# A nanobody against a scallop leucine-rich repeat protein

The binder covers a mostly helical surface near the target's N-terminus, where alanines and other nonpolar residues lie beside glutamines and glutamates. The target is leucine-rich repeat-containing protein 40-like isoform X2 from Pectinidae, possibly just one domain of it. All structures and binding outcomes here come from computation, and none has been measured.

Target sequence: MAAEAALVAQRLQEAQENNKIELNMSDNKLSEFPEEMSEMTDIQTLDISKNQFTCLPDVVYQYSKLHRLKLDHNHISDIDVERLIQMSSLQEVDLRGNPLSPEAKCRLQESSIKVLLDRPEEGDS

Starting nanobody (VHH, 114 residues): QVQLVESGGGLVQAGGSLRLSCAASGSILSRSLTGWYRQAPGKQRELVAAIWSSGILGYADSVKGRFTLSRDNAKNTVYLQMNSLKPEDTAVYYCNVLKGGSYWGQGTQVTVSS

Co-folded model of the target and the binder:
């Protein structure tokens, strides 16, 4: 977050006042979720791609209206797959460019969610 | 309702300095995102500087190296030190706090003469 702290602050302020349903925080070197985002529970589209996350922040599982989640190009290896699959509003997740285990990839592909994953020869093991 | 009161604006010569203060009611600044925005006539309001609840600071490129934001949680006040002021810094400066909602102060005028 430190490298792009001003841009992320402006995007969060704009989301709070104008839309509250779409939030784009991509490409900001984020490694943890700002605690101020815990109050943005009406989000339907969340883009945190191209950051430095190692896990999916717990607050994301609380976004009961989330339809589309972009997580591509992070360092995510730790995802509670069963909890993600049980998010009833979630329709699409982009997880390309993350070091997910083969087991997680397999379980995600068995779900009803549209999941974008690396091709086997690029992202295996 | 949250109340934010800006102060410290005024008229200053180019190259001069001003220090803005934003005093908040209660303890709203703890665990909040606080920012300074500015709006010049005919332009959209733009972010100048922000401080996250964690203490992380962000600055607009146009003010980096000239402006410094600080927070005193005990006094429930955020400060913006503005050095090396330029005529293009002329604007109404607003304090904004995000905590359960978005709250704005009434603004303080900064005028930088050449």

Numbering runs sequentially along each chain rather than following an antibody scheme. Every mutation is in the binder, and each trial is built on and compared with the best design so far.

## CDR2 beside the first helix

Trial 1. What does Y59->V in CDR2 do?

Result: Predicted binding is about the same, and Y59 stays. Tyrosine and valine both only graze target A6, which suggests that the aromatic ring contributes little to the interface.

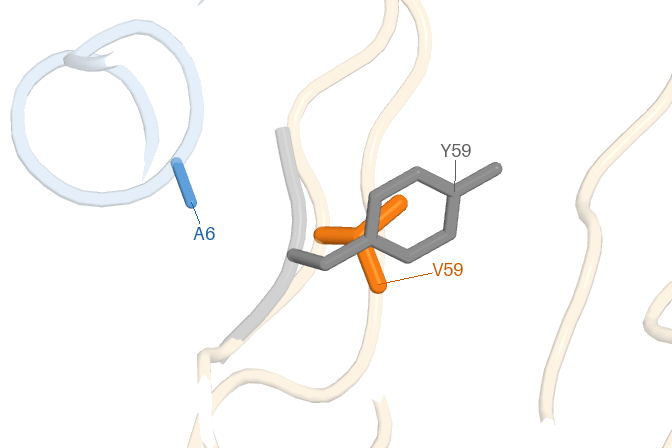
Y59->V beside target A6, with the old side chain in gray, the new one in orange and the target in blue. Dashes in these pictures mark polar contacts in a single prediction; only those that persist from model to model count as bonds in the text.

Trial 2. How does G58->R/G101->D, spanning CDR2 and CDR3, fare?

Result: The pair is predicted to destabilize the complex greatly and is dropped. Binder G58 lightly touches target A5 and A6, and binder G101 brushes target Q16. The variant cannot be placed reliably. Both mutations add bulk and charge where there is no side chain, so either could be responsible.

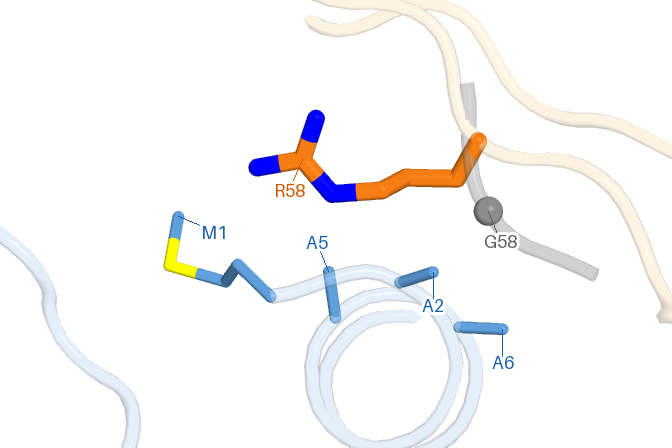
G58->R with target M1, A2, A5 and A6.

Trial 3. What about G58->M alone?

Result: Predicted affinity falls sharply, so G58 remains. Its light contact with target A5 and A6 gives way to an uncertain binding arrangement. Methionine is uncharged and flexible, so size is a plausible problem.

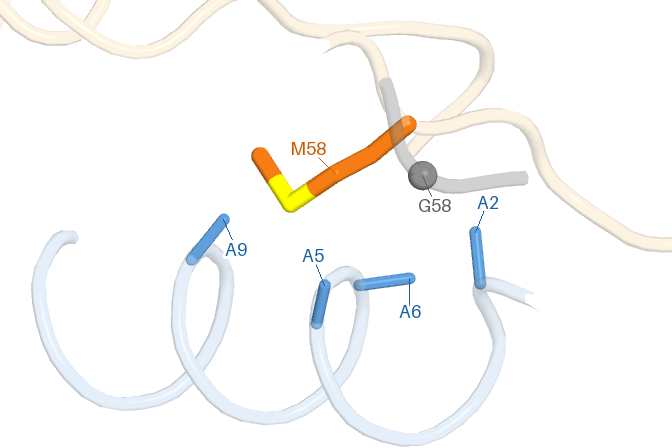
G58->M with target A2, A5, A6 and A9.

Trial 4. How does Y59->I compare?

Result: It comes out about level in the prediction and is not kept. Isoleucine skims target A2 as well as A6, while binder I56 loses its packing against target M1. The side chain at 59 again seems to matter little.

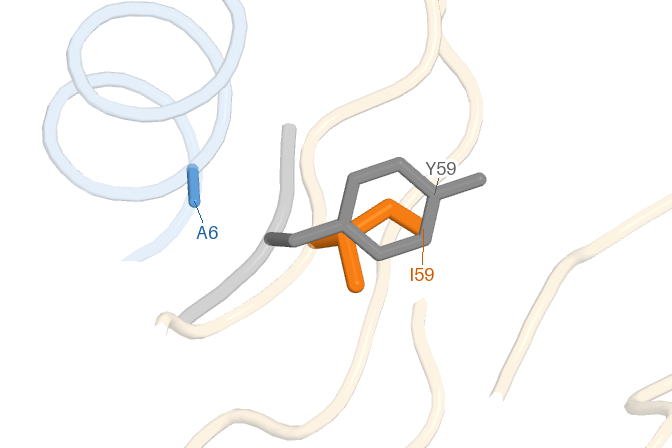
Y59->I beside target A6.

Trial 5. What follows from G58->F?

Result: Predicted binding is far weaker, and glycine stays. No dependable complex emerges. A rigid phenyl ring probably cannot fit where binder G58 approaches target A5 and A6, even though alanines make suitable nonpolar partners.

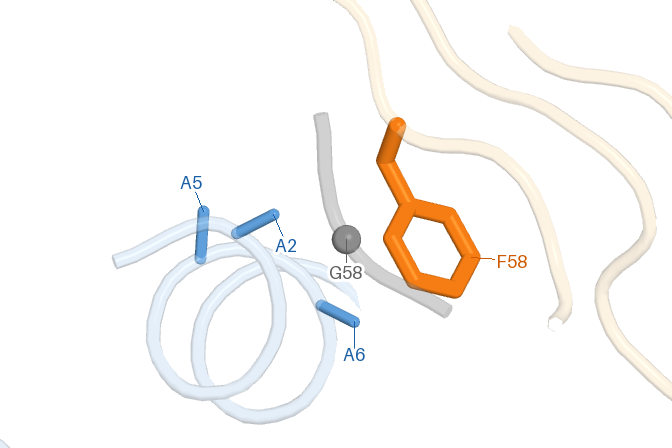
G58->F with target A2, A5 and A6.

## CDR1 and the neighbouring loops

Trial 6. What is the effect of L33->Y/L98->S, in CDR1 and CDR3?

Result: The modelled interface deteriorates severely, and both leucines are retained. Binder L33 rests against target A9 and E36, and binder L98 against target L12, Q13 and Q16. The variant has no trustworthy placement. Tyrosine may crowd one site or serine may leave a hollow at the other, but this trial cannot separate them.

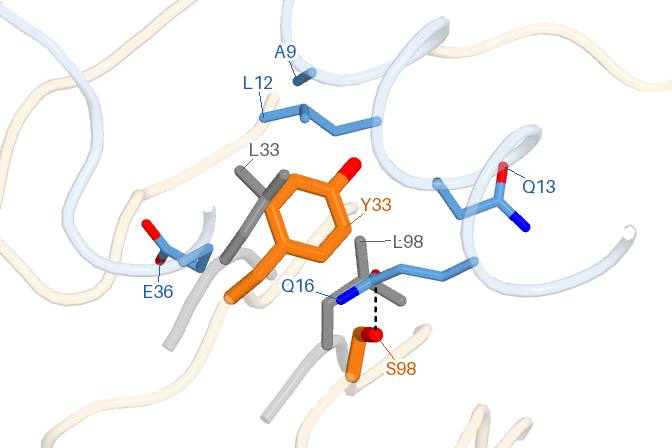
L33->Y/L98->S with target A9, L12, Q13, Q16 and E36.

Trial 7. How does L33->R fare by itself?

Result: It comes out far behind in the prediction and is discarded. Leucine packs against target A9 and E36, whereas the arginine variant settles into no reliable position. Arginine could in principle pair with the glutamate, but this site appears to suit a compact nonpolar group.

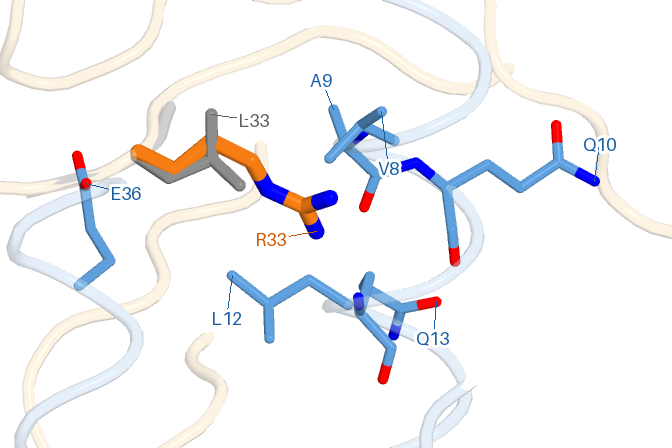
L33->R laid onto the earlier design's pose, with target residues including A9, L12 and E36.

Trial 8. What happens with R31->N/Y59->N, in CDR1 and CDR2?

Result: Predicted affinity hardly moves, and neither mutation is carried forward. Binder position 31 has no steady target contact before or after. Binder N59 trades tyrosine's light touch on target A6 for a backbone-to-backbone hydrogen bond with target A2. The backbone of binder L47 gains a hydrogen bond to target Q10, but binder I56 stops packing against target M1, so gains and losses may cancel.

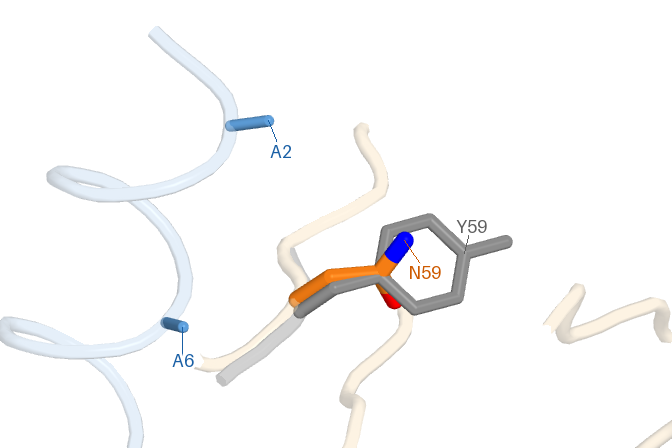
Y59->N with target A2 and A6.

## The faces of the target helices

Trial 9. What does W52->Y in CDR2 change?

Result: Predicted affinity rises, and this becomes the best design so far. Tryptophan lies against target M1, V8, A9, L12, P34 and E36 and hydrogen-bonds to the backbone of target A5. Tyrosine nestles against target A5, A9, P34 and E36 and bonds to the backbones of both A5 and A9. Binder L33 also reaches target L12. The smaller ring, tipped with a hydroxyl, probably allows a closer fit.

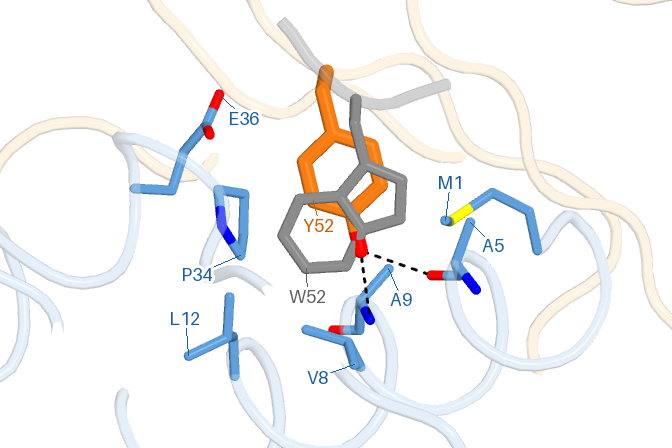
W52->Y among target M1, A5, V8, A9, L12, P34 and E36.

Trial 10. With Y52 in place, how does Y59->W/L98->M do?

Result: Predicted binding is much weaker, and the pair is dropped. Binder W59, like tyrosine, only grazes target A6. Binder M98 keeps leucine's contacts with target L12 and Q16 but loses target Q13, as does binder W104. These losses and the earlier tolerance at 59 point toward the methionine, although neither mutation is tested alone.

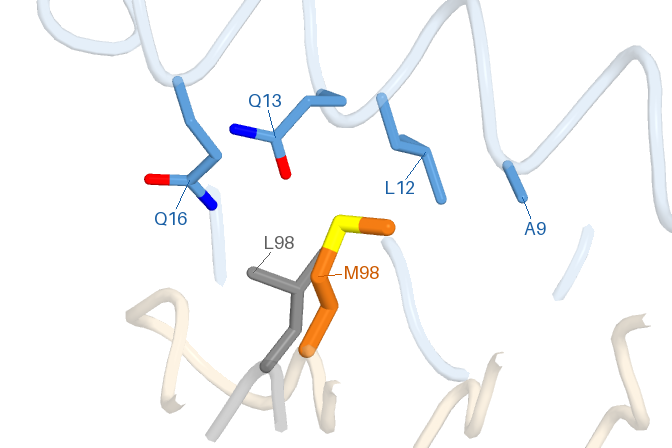
L98->M with target A9, L12, Q13 and Q16.

Trial 11. Where does L57->E/G58->L in CDR2 leave the design?

Result: It lands far behind in the prediction and is set aside. Binder L57 skims target A2 and A5, and binder G58 skims target A5 and A6, but the variant's contacts are too uncertain to read. Bulk at 58 would fit the earlier trials, though the new charge at 57 may contribute.

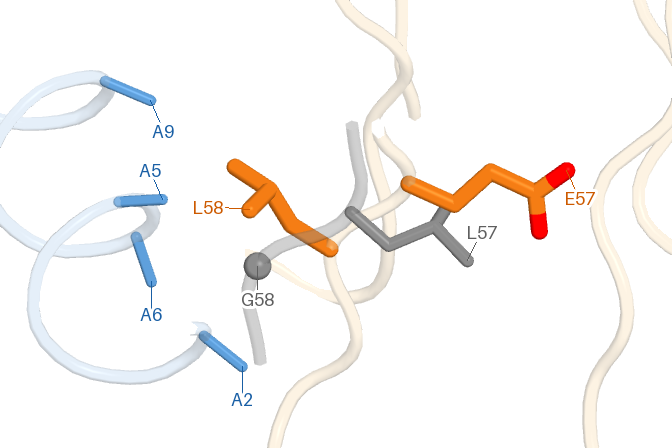
L57->E/G58->L with target A2, A5, A6 and A9.

Trial 12. What does G58->A do?

Result: The modelled interface holds about steady, and G58 stays. Alanine turns glycine's glancing contact into packing against target A5 and A6, without a clear benefit. There seems to be room for a methyl group, but not for the larger side chains tried.

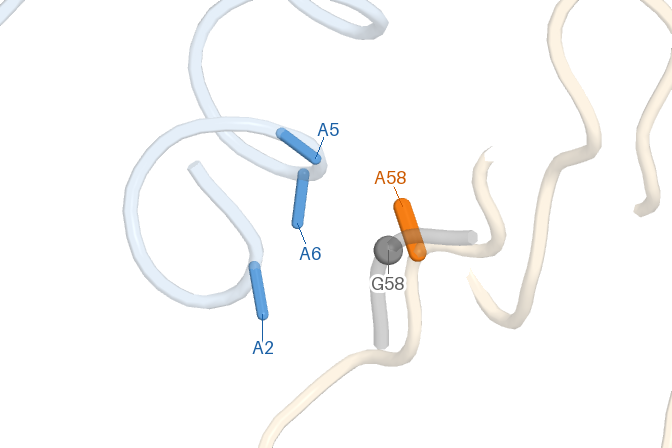
G58->A with target A2, A5 and A6.

## Around the acidic patch

Trial 13. How does G100->D in CDR3 fare?

Result: Predicted binding is essentially unchanged, and the mutation is not adopted. Both residues hydrogen-bond to target E39 through their backbone. Aspartate also brings a negative charge near that glutamate, at little apparent cost, perhaps because water screens the repulsion.

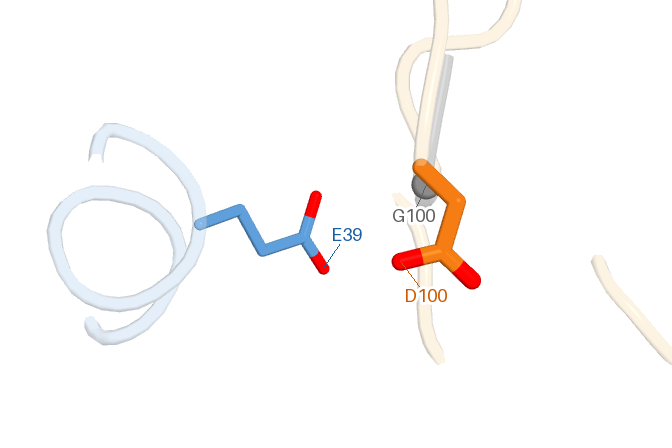
G100->D beside target E39.

Trial 14. What comes of L33->H in CDR1?

Result: Histidine is predicted to destabilize the complex severely, so L33 remains. Leucine by now fits against target A9, L12 and E36, while the variant finds no convincing placement. As with tyrosine and arginine, a more polar, differently shaped side chain seems poorly matched to this site.

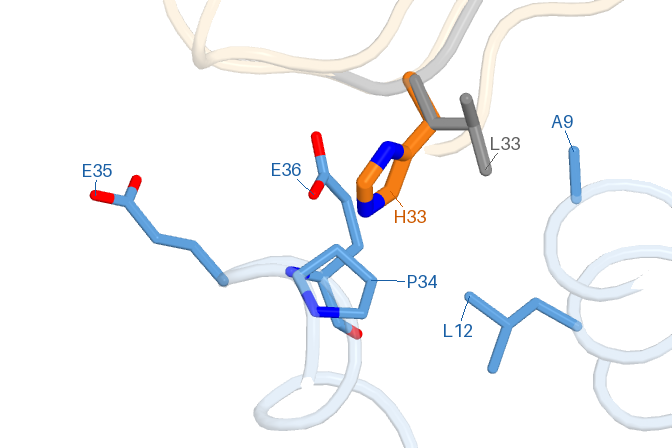
L33->H laid onto the earlier design's pose, with target A9, L12, P34, E35 and E36.

Trial 15. And L98->W in CDR3?

Result: Predicted affinity falls steeply, and L98 stays. Leucine contacts target L12, Q13 and Q16, whereas tryptophan lies against target L12, E36 and M40. Binder L33 loses its packing with target L12, and binder Y52 loses its hydrogen bonds to target A5 and A9. The large ring apparently gains its contacts at its neighbours' expense.

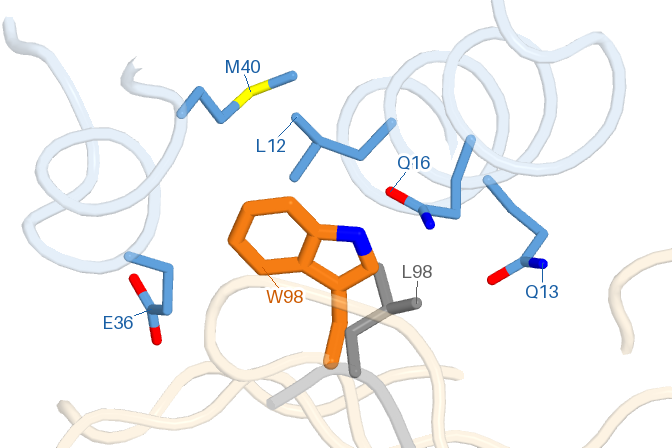
L98->W with target L12, Q13, Q16, E36 and M40.

## The rim of the interface

Trial 16. What is the effect of I56->L/S102->P, in CDR2 and CDR3?

Result: The modelled interface improves, and both mutations join the best design so far. Binder I56 at this stage only brushes target A5, while leucine packs against target M1, A2 and A5. Proline gives up serine's hydrogen bond to target E17, keeps the packing there and adds target Q16. Binder L98 gains contact with target E36, and binder K99 with target E39. Better packing or a stiffer CDR3 could explain the gain, but neither mutation can be credited alone.

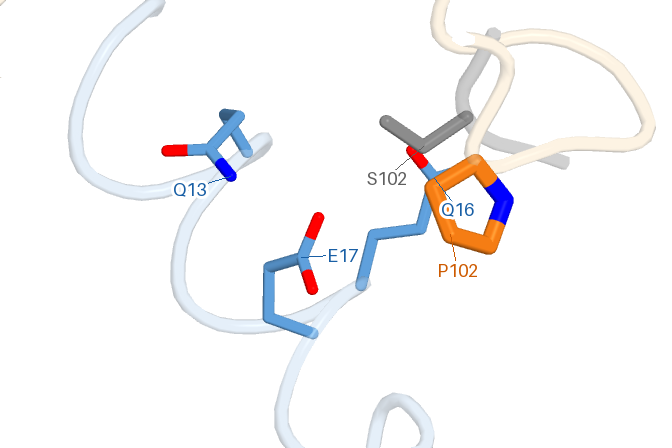
S102->P with target Q13, Q16 and E17.

Trial 17. How does R31->K in CDR1 compare?

Result: It comes out ahead in the prediction and is carried forward. Arginine has no steady target contact and lysine only grazes target E39, so local contacts do not explain the gain. Elsewhere, binder R45 forms a salt bridge with target E17, and binder N96 hydrogen-bonds to target Q16. Binder L98 loses its packing against target Q16 but gains a backbone hydrogen bond to target K20. The nanobody may sit slightly differently.

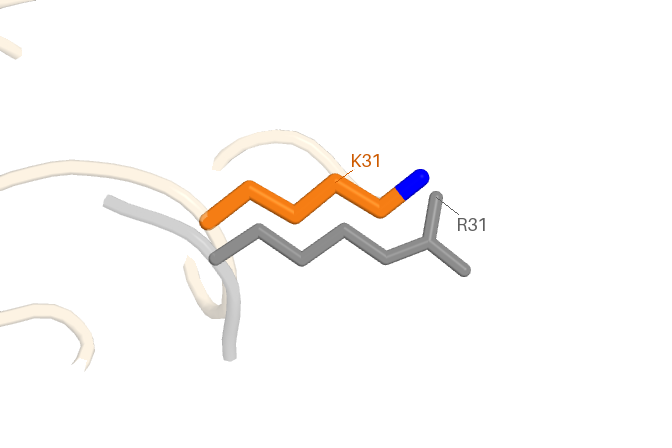
R31->K, with no target residue near enough to be drawn.

Trial 18. What happens with G101->Q in CDR3?

Result: Predicted binding is weaker, so G101 stays. Either residue just touches target Q16. Binder L47 and L98 gain packing with target Q10 and Q16 respectively, and binder K99 forms a salt bridge with target E39. However, binder S32, L33 and N96 lose their respective hydrogen bonds to target E39, E36 and Q16. Glycine may permit a loop shape that supports those bonds.

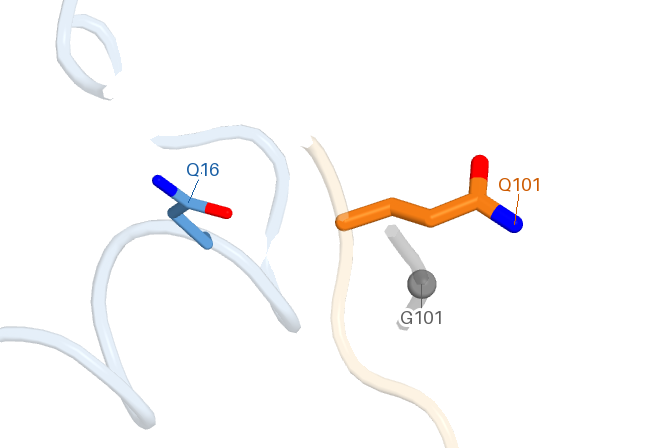
G101->Q beside target Q16.

## The whole interface

The overall best design carries R31->K/W52->Y/I56->L/S102->P, and its predicted binding is far stronger than that of the starting design.

Final sequence: QVQLVESGGGLVQAGGSLRLSCAASGSILSKSLTGWYRQAPGKQRELVAAIYSSGLLGYADSVKGRFTLSRDNAKNTVYLQMNSLKPEDTAVYYCNVLKGGPYWGQGTQVTVSS

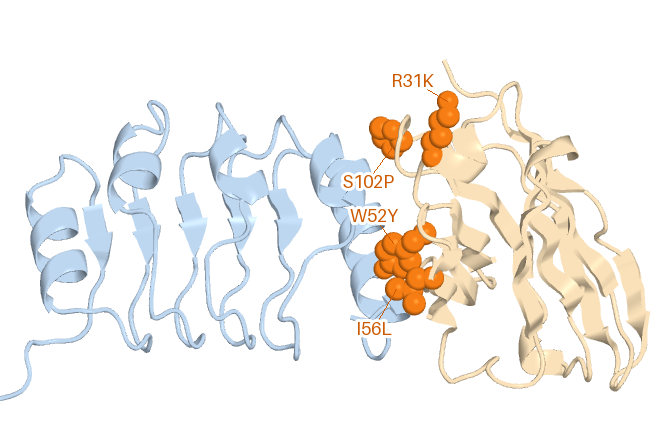
The final complex, with the target in pale blue, the binder in pale orange and the side chains that differ from the start as orange spheres.

The predictions favor a closely fitted centre made of binder L33, Y52 and L98. Both leucines lie against target L12 and E36, while the tyrosine combines aromatic packing with hydrogen bonds to the backbone of target A5 and A9.

Around this centre, the confidently modelled interface uses the framework as well as the loops. Binder Y37 and W104 cover target Q13, binder L47 meets target A6, and binder R45 and W104 make polar contacts with target E17. Binder S32, S53 and N96 hydrogen-bond to target E39, E36 and Q16 respectively, and the CDR3 backbone bonds to target Q16, K20 and E39. At the rim, the predictions favor binder L56 and P102 as a pair, and lysine over arginine at 31.

The binder changes to avoid, according to the predictions, are large side chains at 58, polar or aromatic replacements at 33, tryptophan at 98 and glutamine at 101. Serine and methionine at 98 are also suspect, though seen only alongside other mutations. Position 59 accepts several side chains and 100 accepts aspartate, without predicted gain. Above all, the predictions favor medium-sized nonpolar side chains at 33 and 98, tyrosine at 52, and glycine or alanine where position 58 passes the target's first helix.